Q: Which surface does this antibody Fv cover on its target, deoxyxylulose-5-phosphate synthase from Actinomycetes (possibly just one domain)?
The target sequence: MRQRTHHVCLSCRKGFKRDLGAPAGPCPDCAEAMVEAGEQLAVPPRADRDAWRALTVVLGAGLRFHPECRCCNDGPGYRPRTMREVRERREEAARSGRPLAEVLAEPGPWARI
The starting design: VH: QVQLVQSGAEVKKPGSSVKVSCKASGGSIKKSYISWVRQAPGQGLEWMGWILVSTGLTNYAQKFQGRVIITADESSNTAYMELNSLKSEDTAVYYCAKMRKLPSANPNDPLQLVFEIWGQGTMVTVSS VL: DIVLTQTPLSLPVSLGDQASISCRSSQSLLLLDGSNALHWYLQKPGQSPKLLIYKATNRHSGVPDRFSGSGSGTDFTLKISRVEAEDLGVYFCSQSFTIESFTFGAGTKLELK

Predicted starting complex, target first:
């Protein structure tokens, strides 16, 4: 059984399904390099610019939407879906000095000073 | 191929703002990351931020957060950088640069960008 | 922030000499695919910077083969096998480990003795 994954073009705001393990290639529409986002991404509507901005930050940090293999049927863990969530985590990463990739994956809230 | 032409030199007083333009020709910036980088006289290079033109997503260096605004206008194929509350330390040449995405053989690598095409630079002098 | 330390800061040469410039990173720039997020730029007098080498070892289009890059992790080197007059200027290393921050070395001025 072949499992499918989402490759996305962040510039065009489009997703394309590919077989898992296929190399990330050029976007069919614009030829820019695509990102393999993972099997469990709910690809945002193209018109939802806020969701695509948030997705850009998430994927840009190296976070992906793959299933976790350990003992539970959970998805990739928490991922921000809006720029409000992203901004909160950028602020926390700057305040705490922690890597953004770690903070992006946390549902919060955090202690404030 | 793609060329970036910036607006002309500016002389500003402390406390004022400057807005530098970066117009592209020979190709669209619609799907590009555009960065701004500055260089004080006799000094090195300092990245200020970028915009992904297609979504309007911006990312600013922490040093400039709250003072810099990067925008783009797809219809005129032009990016802009506005720096507010100018100080004498902001005297520098300001460059725009079109970024190139670099592929990775590992899908879990962070996205990689490099400064591929640079504008000619815009001198901004801040003096009383 | 990732700090890049270049040595030397000034490199006097005669035309035809071999030149070697070092860049040391405060953290590893090694990516999961085995490449490195370290790049080299040349700024000739009165000009904007230009890309020379990307991902430590790859020459950008139009860059002569007398330029070569090497290194991995934290230590990187740019070599010029036979310096020509057009090679004079300031060389910068730069890191792009994530899209959240980009930093540059202080520069190495390649100049005639």
């Amino acid at each position: 059984m072949r499992q499918r994954t989402h490759h996305v073009c962040l510039s065009c705001r489009k997703g394309f399904k590919r077989d898992l393990g296929a190399p990330a290639g050029p976007c069919p529409d614009c030829a820019e390099a695509m990102v393999e986002a993972g099997e469990q991404l709910a690809v945002p509507p193209r018109a939802d610019r806020d969701a695509w901005r948030a997705l850009t930050v998430v994927l840009g940090a190296g976070l992906r939407f793959h299933p976790e293999c350990r003992c539970c049927n959970d998805g990739p863990g928490y991922r921000p879906r809006t720029m409000r969530e992203v901004r909160e985590r950028r602020e926390e990463a700057a305040r705490s000095g922690r890597p953004l990739a770690e903070v992006l994956a946390e549902p919060g809230p955090w202690a404030r000073i | 191929q793609v060329q970036l032409v910036q607006s002309g030199a500016e002389v500003k007083k402390p406390g004022s703002s400057v807005k530098v333009s970066c117009k592209a020709s020979g190709g669209s910036i619609k799907k590009s990351y555009i960065s701004w980088v500055r260089q004080a006289p006799g000094q090195g290079l300092e990245w200020m931020g970028w915009i992904l033109v297609s979504t309007g997503l911006t990312n600013y260096a922490q040093k400039f957060q709250g003072r810099v605004i990067i925008t783009a206008d797809e219809s005129s194929n032009t990016a802009y950088m506005e720096l507010n509350s100018l100080k004498s330390e902001d005297t520098a040449v300001y460059y725009c640069a079109k970024m190139r995405k670099l592929p990775s053989a590992n899908p879990n690598d962070p996205l990689q960008l490099v400064f591929e095409i640079w504008g000619q630079g815009t001198m901004v002098t801040v003096s009383s | 922030d990732i700090v890049l330390t270049q040595t030397p800061l000034s490199l006097p040469v005669s035309l035809g000499d071999q030149a070697s410039i070092s860049c040391r990173s405060s953290q590893s720039l090694l990516l999961l695919d085995g490449s490195n997020a370290l790049h080299w730029y040349l700024q000739k007098p009165g000009q904007s910077p230009k890309l020379l080498i990307y991902k430590a070892t790859n020459r950008h289009s139009g860059v002569p083969d007398r330029f070569s890059g090497s290194g991995s992790g934290t230590d990187f080197t740019l070599k010029i096998s036979r310096v020509e007059a057009e090679d004079l200027g300031v060389y910068f290393c730069s890191q792009s480990f994530t899209i959240e921050s980009f930093t540059f070395g202080a520069g190495t001025k390649l100049e005639l003795k």

A: It covers an arginine-bearing helix and nearby loops. With each chain numbered sequentially, heavy chain (HC) L57 lies against target R53, T56, V57 and M83, HC K31 and S54 meet S11, and light chain (LC) E100 pairs with R90. Structures and effects here all come from a model's predictions, and nothing is measured in a lab.

Q: What happens with HC Y to R at position 33, L to M at 57 and D to I at 109?

A: Computed binding goes down sharply. In the template, the best design so far, Y33 grazes target T56, L57 rests on the helix and D109's backbone bonds to R64. The variant has no reliable pose, so its contacts are unknown.

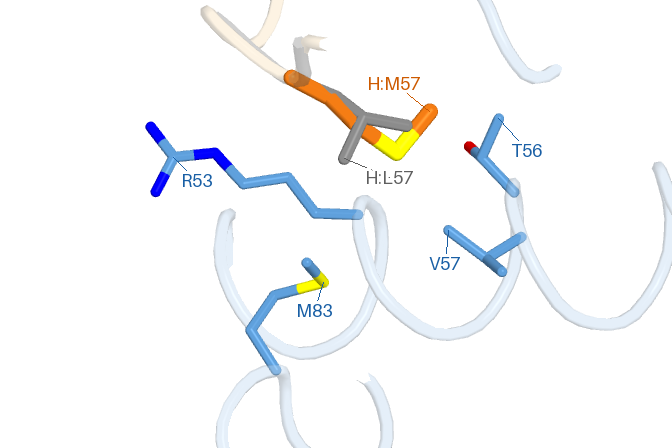
HC L to M at 57, overlaid on the template's pose near target R53, T56, V57 and M83, with the old side chain gray, the new orange and the target blue. Each close-up shows one of several predicted models, with close polar atoms joined by dashes; only those that persist from model to model count as bonds in the text.

Q: And HC L to A at position 52, S to R at 54 and G to N at 56?

A: The predicted effect is strongly negative, with no dependable placement. L52 and G56 touch the target only lightly, but S54 hydrogen-bonds to target S11, R13 and R49. An arginine there may bring unwelcome bulk and like charge.

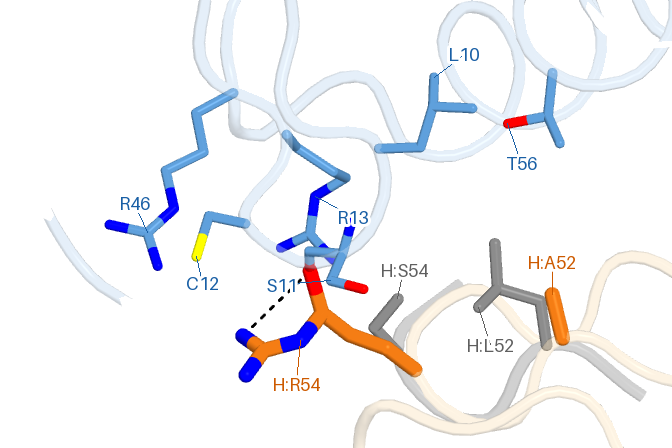
HC S to R at 54 and L to A at 52, near target L10, S11, R13 and T56.

Q: How about HC Y to G at position 33 with T to I at 55?

A: This design is less likely to bind, by the model, and its pose is uncertain. Template T55 leans on target R13 and bonds to R53 through its backbone. Losing either its hydroxyl or the Y33 ring could matter.

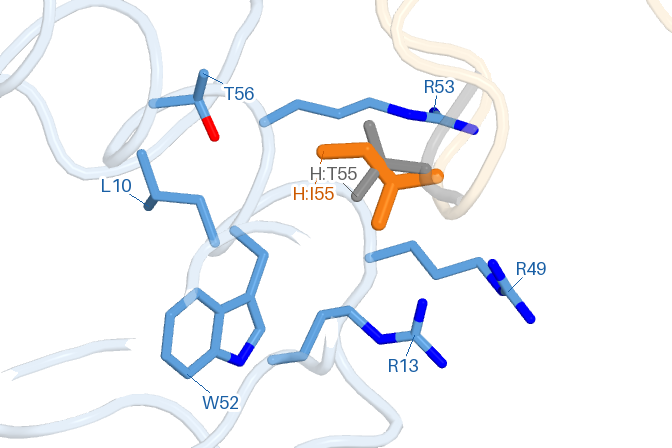
HC T to I at 55, overlaid on the template's pose near target R13, R49, W52 and R53.

Q: What about HC G to T at position 56 and T to F at 58?

A: The pair is predicted to impair binding severely, leaving no trustworthy pose. G56 skims target R53, and T58's backbone bonds to R90. Larger side chains might distort this CDR-H2 turn.

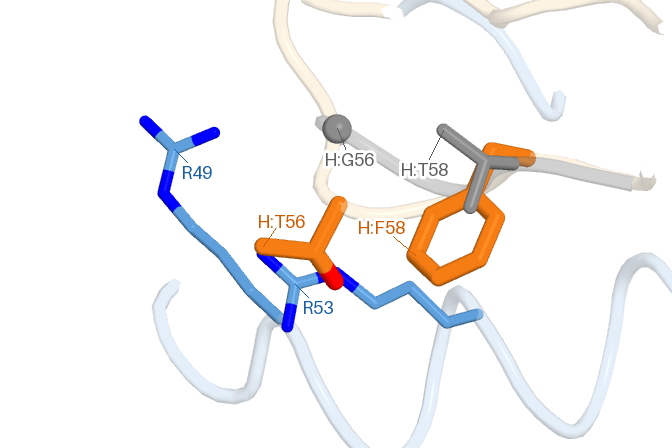
HC G to T at 56 and T to F at 58, overlaid on the template's pose near target R49 and R53.

Q: Suppose the HC takes Y to W at position 33, G to V at 56, L to M at 57 and L to E at 111?

A: Computed binding drops steeply, and the model cannot settle on a pose. Besides the changes facing the helix, a charge replaces L111, which lies against target G60 and shares a backbone hydrogen bond with it. No single substitution can be blamed.

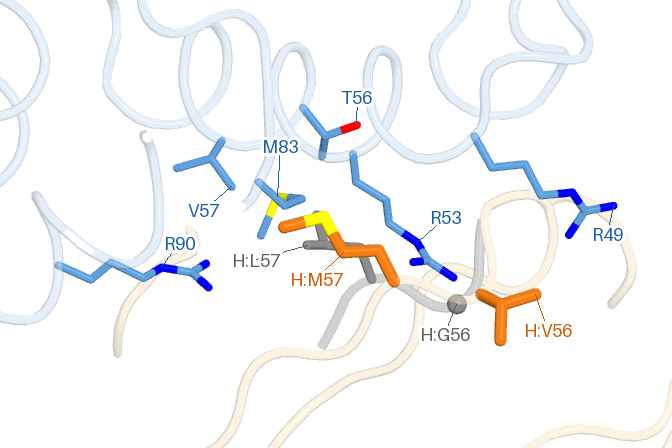
HC L to M at 57 and G to V at 56, near target R53, T56, V57 and M83.

Q: What comes of HC N to H at position 106 with LC I to S at 99?

A: These are predicted to boost binding greatly, and the design becomes the template. The contacts hardly explain it. Neither residue at HC 106 holds the target steadily, and LC 99 loses its packing on G60. HC N108 gains a hydrogen bond to the G62 backbone, while bonds from HC S54 to R13 and HC D109 to R64 disappear.

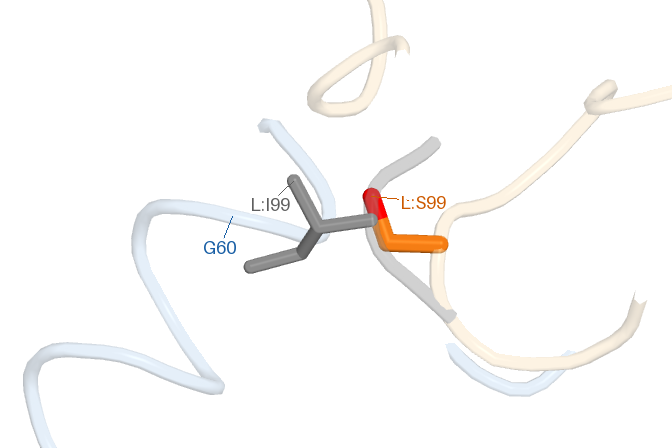
LC I to S at 99, near target G60.

Q: From there, HC T to S at position 55 and N to V at 108?

A: The predicted effect is heavily negative, without a credible pose. Valine lacks the amide that N108 probably uses to reach target G62, and serine trims a methyl from T55, whose backbone bonds to R53.

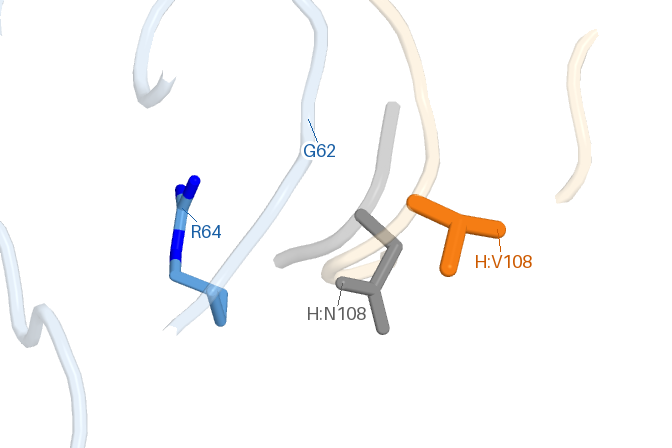
HC N to V at 108, overlaid on the template's pose near target G62 and R64.

Q: And HC K to R at position 31, T to Y at 55, N to E at 59 and L to Y at 111?

A: By the model, this design is far less likely to bind. In the template, these positions meet target E32, R53, R90 and G60, respectively. The new aromatic rings may crowd the interface, but the pose is too uncertain to tell.

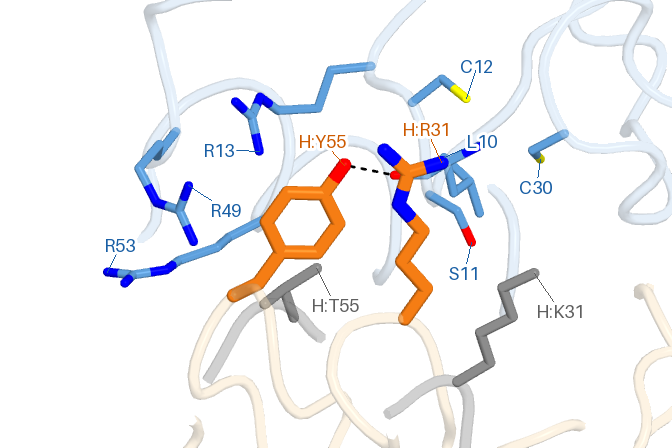
HC T to Y at 55 and K to R at 31, near target S11, R13, C30 and R53.

Q: What does HC G to Y at position 56 do alongside P to S at 110?

A: Computed binding goes down. Y56 only brushes target R53, as glycine does, while S110 sits closer against A61 and HC K31 regains S11. Those contacts do not explain the decline, though replacing glycine and proline could change the loops' preferred shapes.

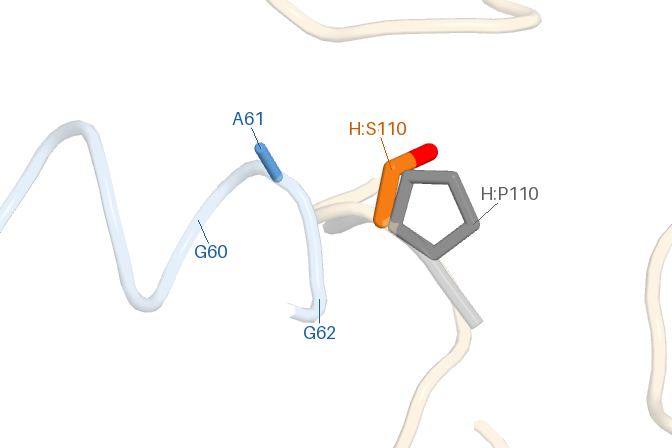
HC P to S at 110, near target G60, A61 and G62.

Q: How about HC T to I at position 58, N to G at 108 and D to L at 109?

A: They are predicted to diminish binding greatly, and no firm pose emerges. Template T58 bonds to target R90, N108 bonds to G62 and D109 skims G62. Removing these polar side chains may unsettle both loops.

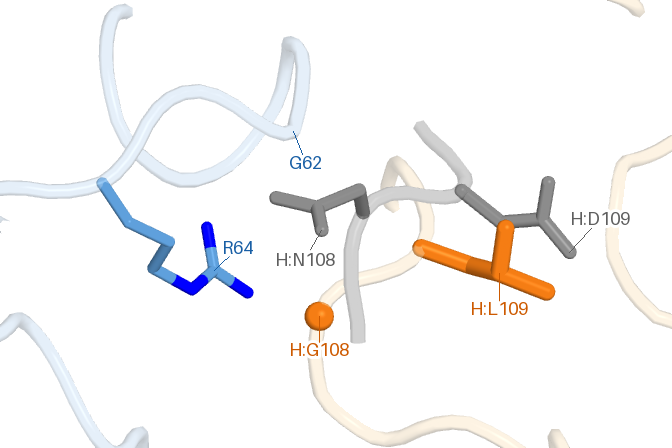
HC N to G at 108 and D to L at 109, overlaid on the template's pose near target G62 and R64.

Q: What about HC K to H at position 31, K to L at 101 and P to I at 110?

A: The predicted effect is positive, making this the template. The pose shifts, and H31 trades lysine's contact with target E32 for packing on S11 and C30 and a backbone bond to S11. L101 meets A33, where lysine has no stable partner, and I110 stays in light contact. HC S54 regains bonds to S11 and R13, though HC N59 leaves R90 and N108 leaves G62. Shedding positive charge may suit this arginine-rich target.

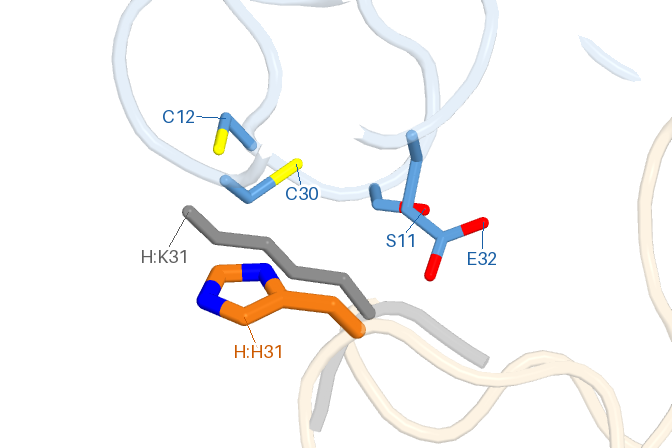
HC K to H at 31, with the old binder overlaid on the new pose near target S11, C12, C30 and E32.

Q: And HC T to I at position 55, G to S at 56, L to G at 57 and L to Y at 102?

A: Computed binding falls a long way. I55 keeps threonine's contacts, S56 still grazes target R53, and Y102 loses a faint touch on A33. G57 gives up leucine's packing on R53, T56, V57 and M83, plausibly the main cost. Backbone bonds from HC T58 to R90 and HC L111 to G60 also go, despite new contacts at S11 and R90.

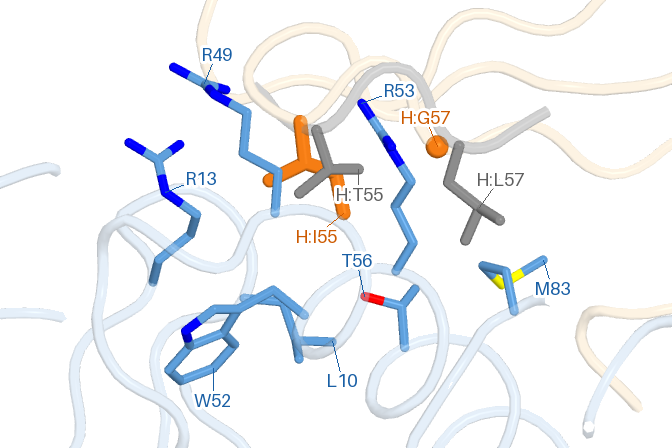
HC T to I at 55 and L to G at 57, near target R13, R53, T56 and M83.

Q: What follows from HC T to I at position 55, L to Q at 57, L to M at 102 and P to I at 107?

A: This design is much less likely to bind, by the model, and has no reliable pose. Glutamine puts a polar group where leucine covers target V57 and M83. Replacing P107 may also disturb its backbone bond to R64.

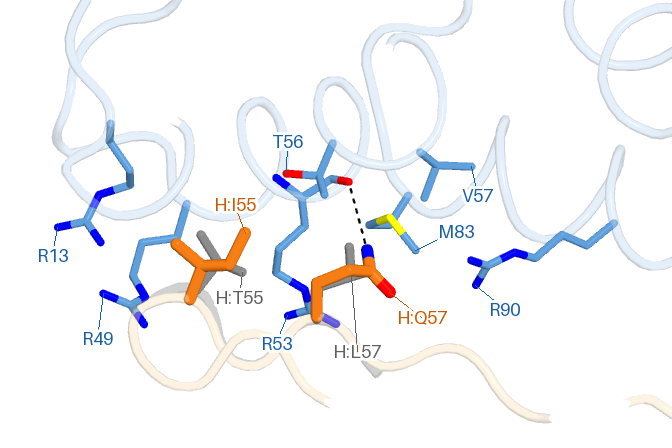
HC L to Q at 57 and T to I at 55, near target R13, R53, V57 and M83.

Q: Consider HC L to D at position 102, I to P at 110 and E to D at 116, plus LC S to I at 99?

A: The set is predicted to improve binding and is carried forward as the template. Restored HC P110 presses on target A61, which isoleucine only skims. LC I99, also restored, lies on G60, as serine does in the preceding template. Neither aspartate makes a lasting contact, but HC H31 adds C12 and a hydrogen bond to S11, and HC P103 meets A33. The credit cannot be divided.

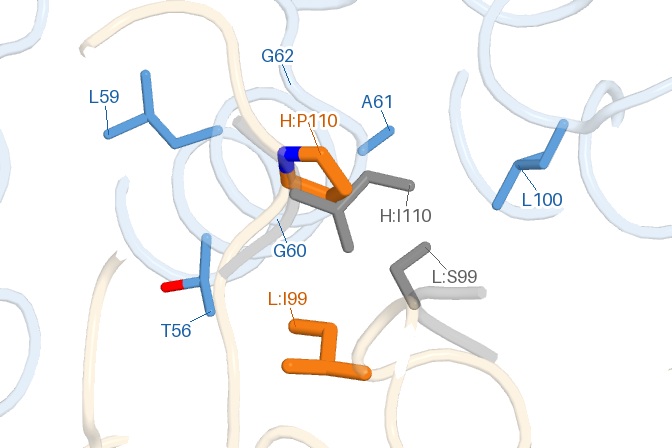
HC I to P at 110 and LC S to I at 99, near target G60, A61 and G62.

Q: And HC T to W at position 55 and P to V at 103, with LC I to N at 99?

A: The predicted effect is negative. W55 reaches more of the target, bonding to the L10 backbone and packing on S11, R13, R49, W52 and R53. However, V103 loosens from A33 and LC N99 from G60, while HC H31 loses C12 and HC S54 its bond to R13. The larger ring may displace its neighbours.

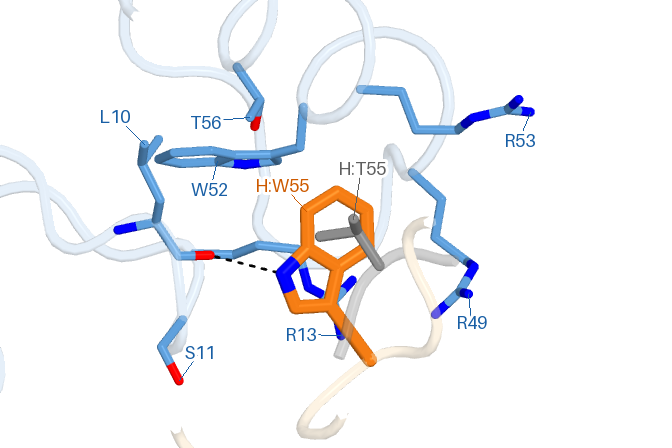
HC T to W at 55, near target L10, R13, R49, W52 and R53.

Q: Which design comes out best overall?

A: The current template, which the model places confidently and predicts to be far more likely to bind than the start. It differs by HC H31, L101, D102, H106 and D116.
Its sequence: VH: QVQLVQSGAEVKKPGSSVKVSCKASGGSIKHSYISWVRQAPGQGLEWMGWILVSTGLTNYAQKFQGRVIITADESSNTAYMELNSLKSEDTAVYYCAKMRLDPSAHPNDPLQLVFDIWGQGTMVTVSS VL: DIVLTQTPLSLPVSLGDQASISCRSSQSLLLLDGSNALHWYLQKPGQSPKLLIYKATNRHSGVPDRFSGSGSGTDFTLKISRVEAEDLGVYFCSQSFTIESFTFGAGTKLELK

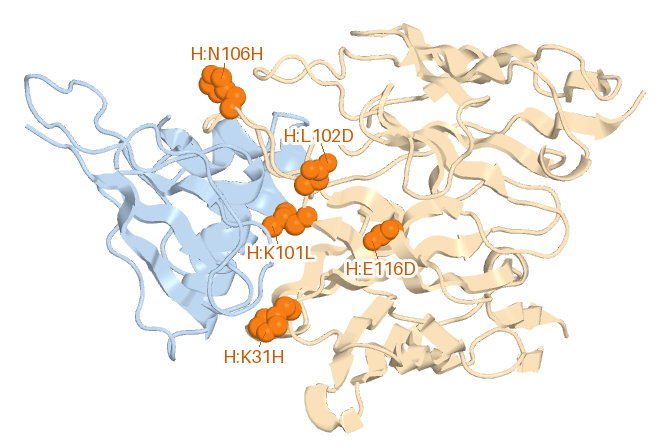
The final complex, with the target pale blue, the binder pale orange and side chains that differ from the start as orange spheres.

Q: What does this target want from a binder?

A: The predictions favor leucine at HC 57 against the helix and M83, with small polar HC S54 and T55 near R13, R49 and R53. They favor histidine at HC 31 by S11, C12 and C30, and nonpolar HC L101 and P103 on A33. HC P110, HC L111 and LC I99 cover the patch around G60 and A61, the backbones of HC P107 and D109 hold R64, and acidic LC E100 pairs with R90.

They argue against replacing HC Y33 or G56, adding bulk at HC 54 or 55, or making HC 57 small or polar. Since every design combines substitutions, these preferences remain inferences.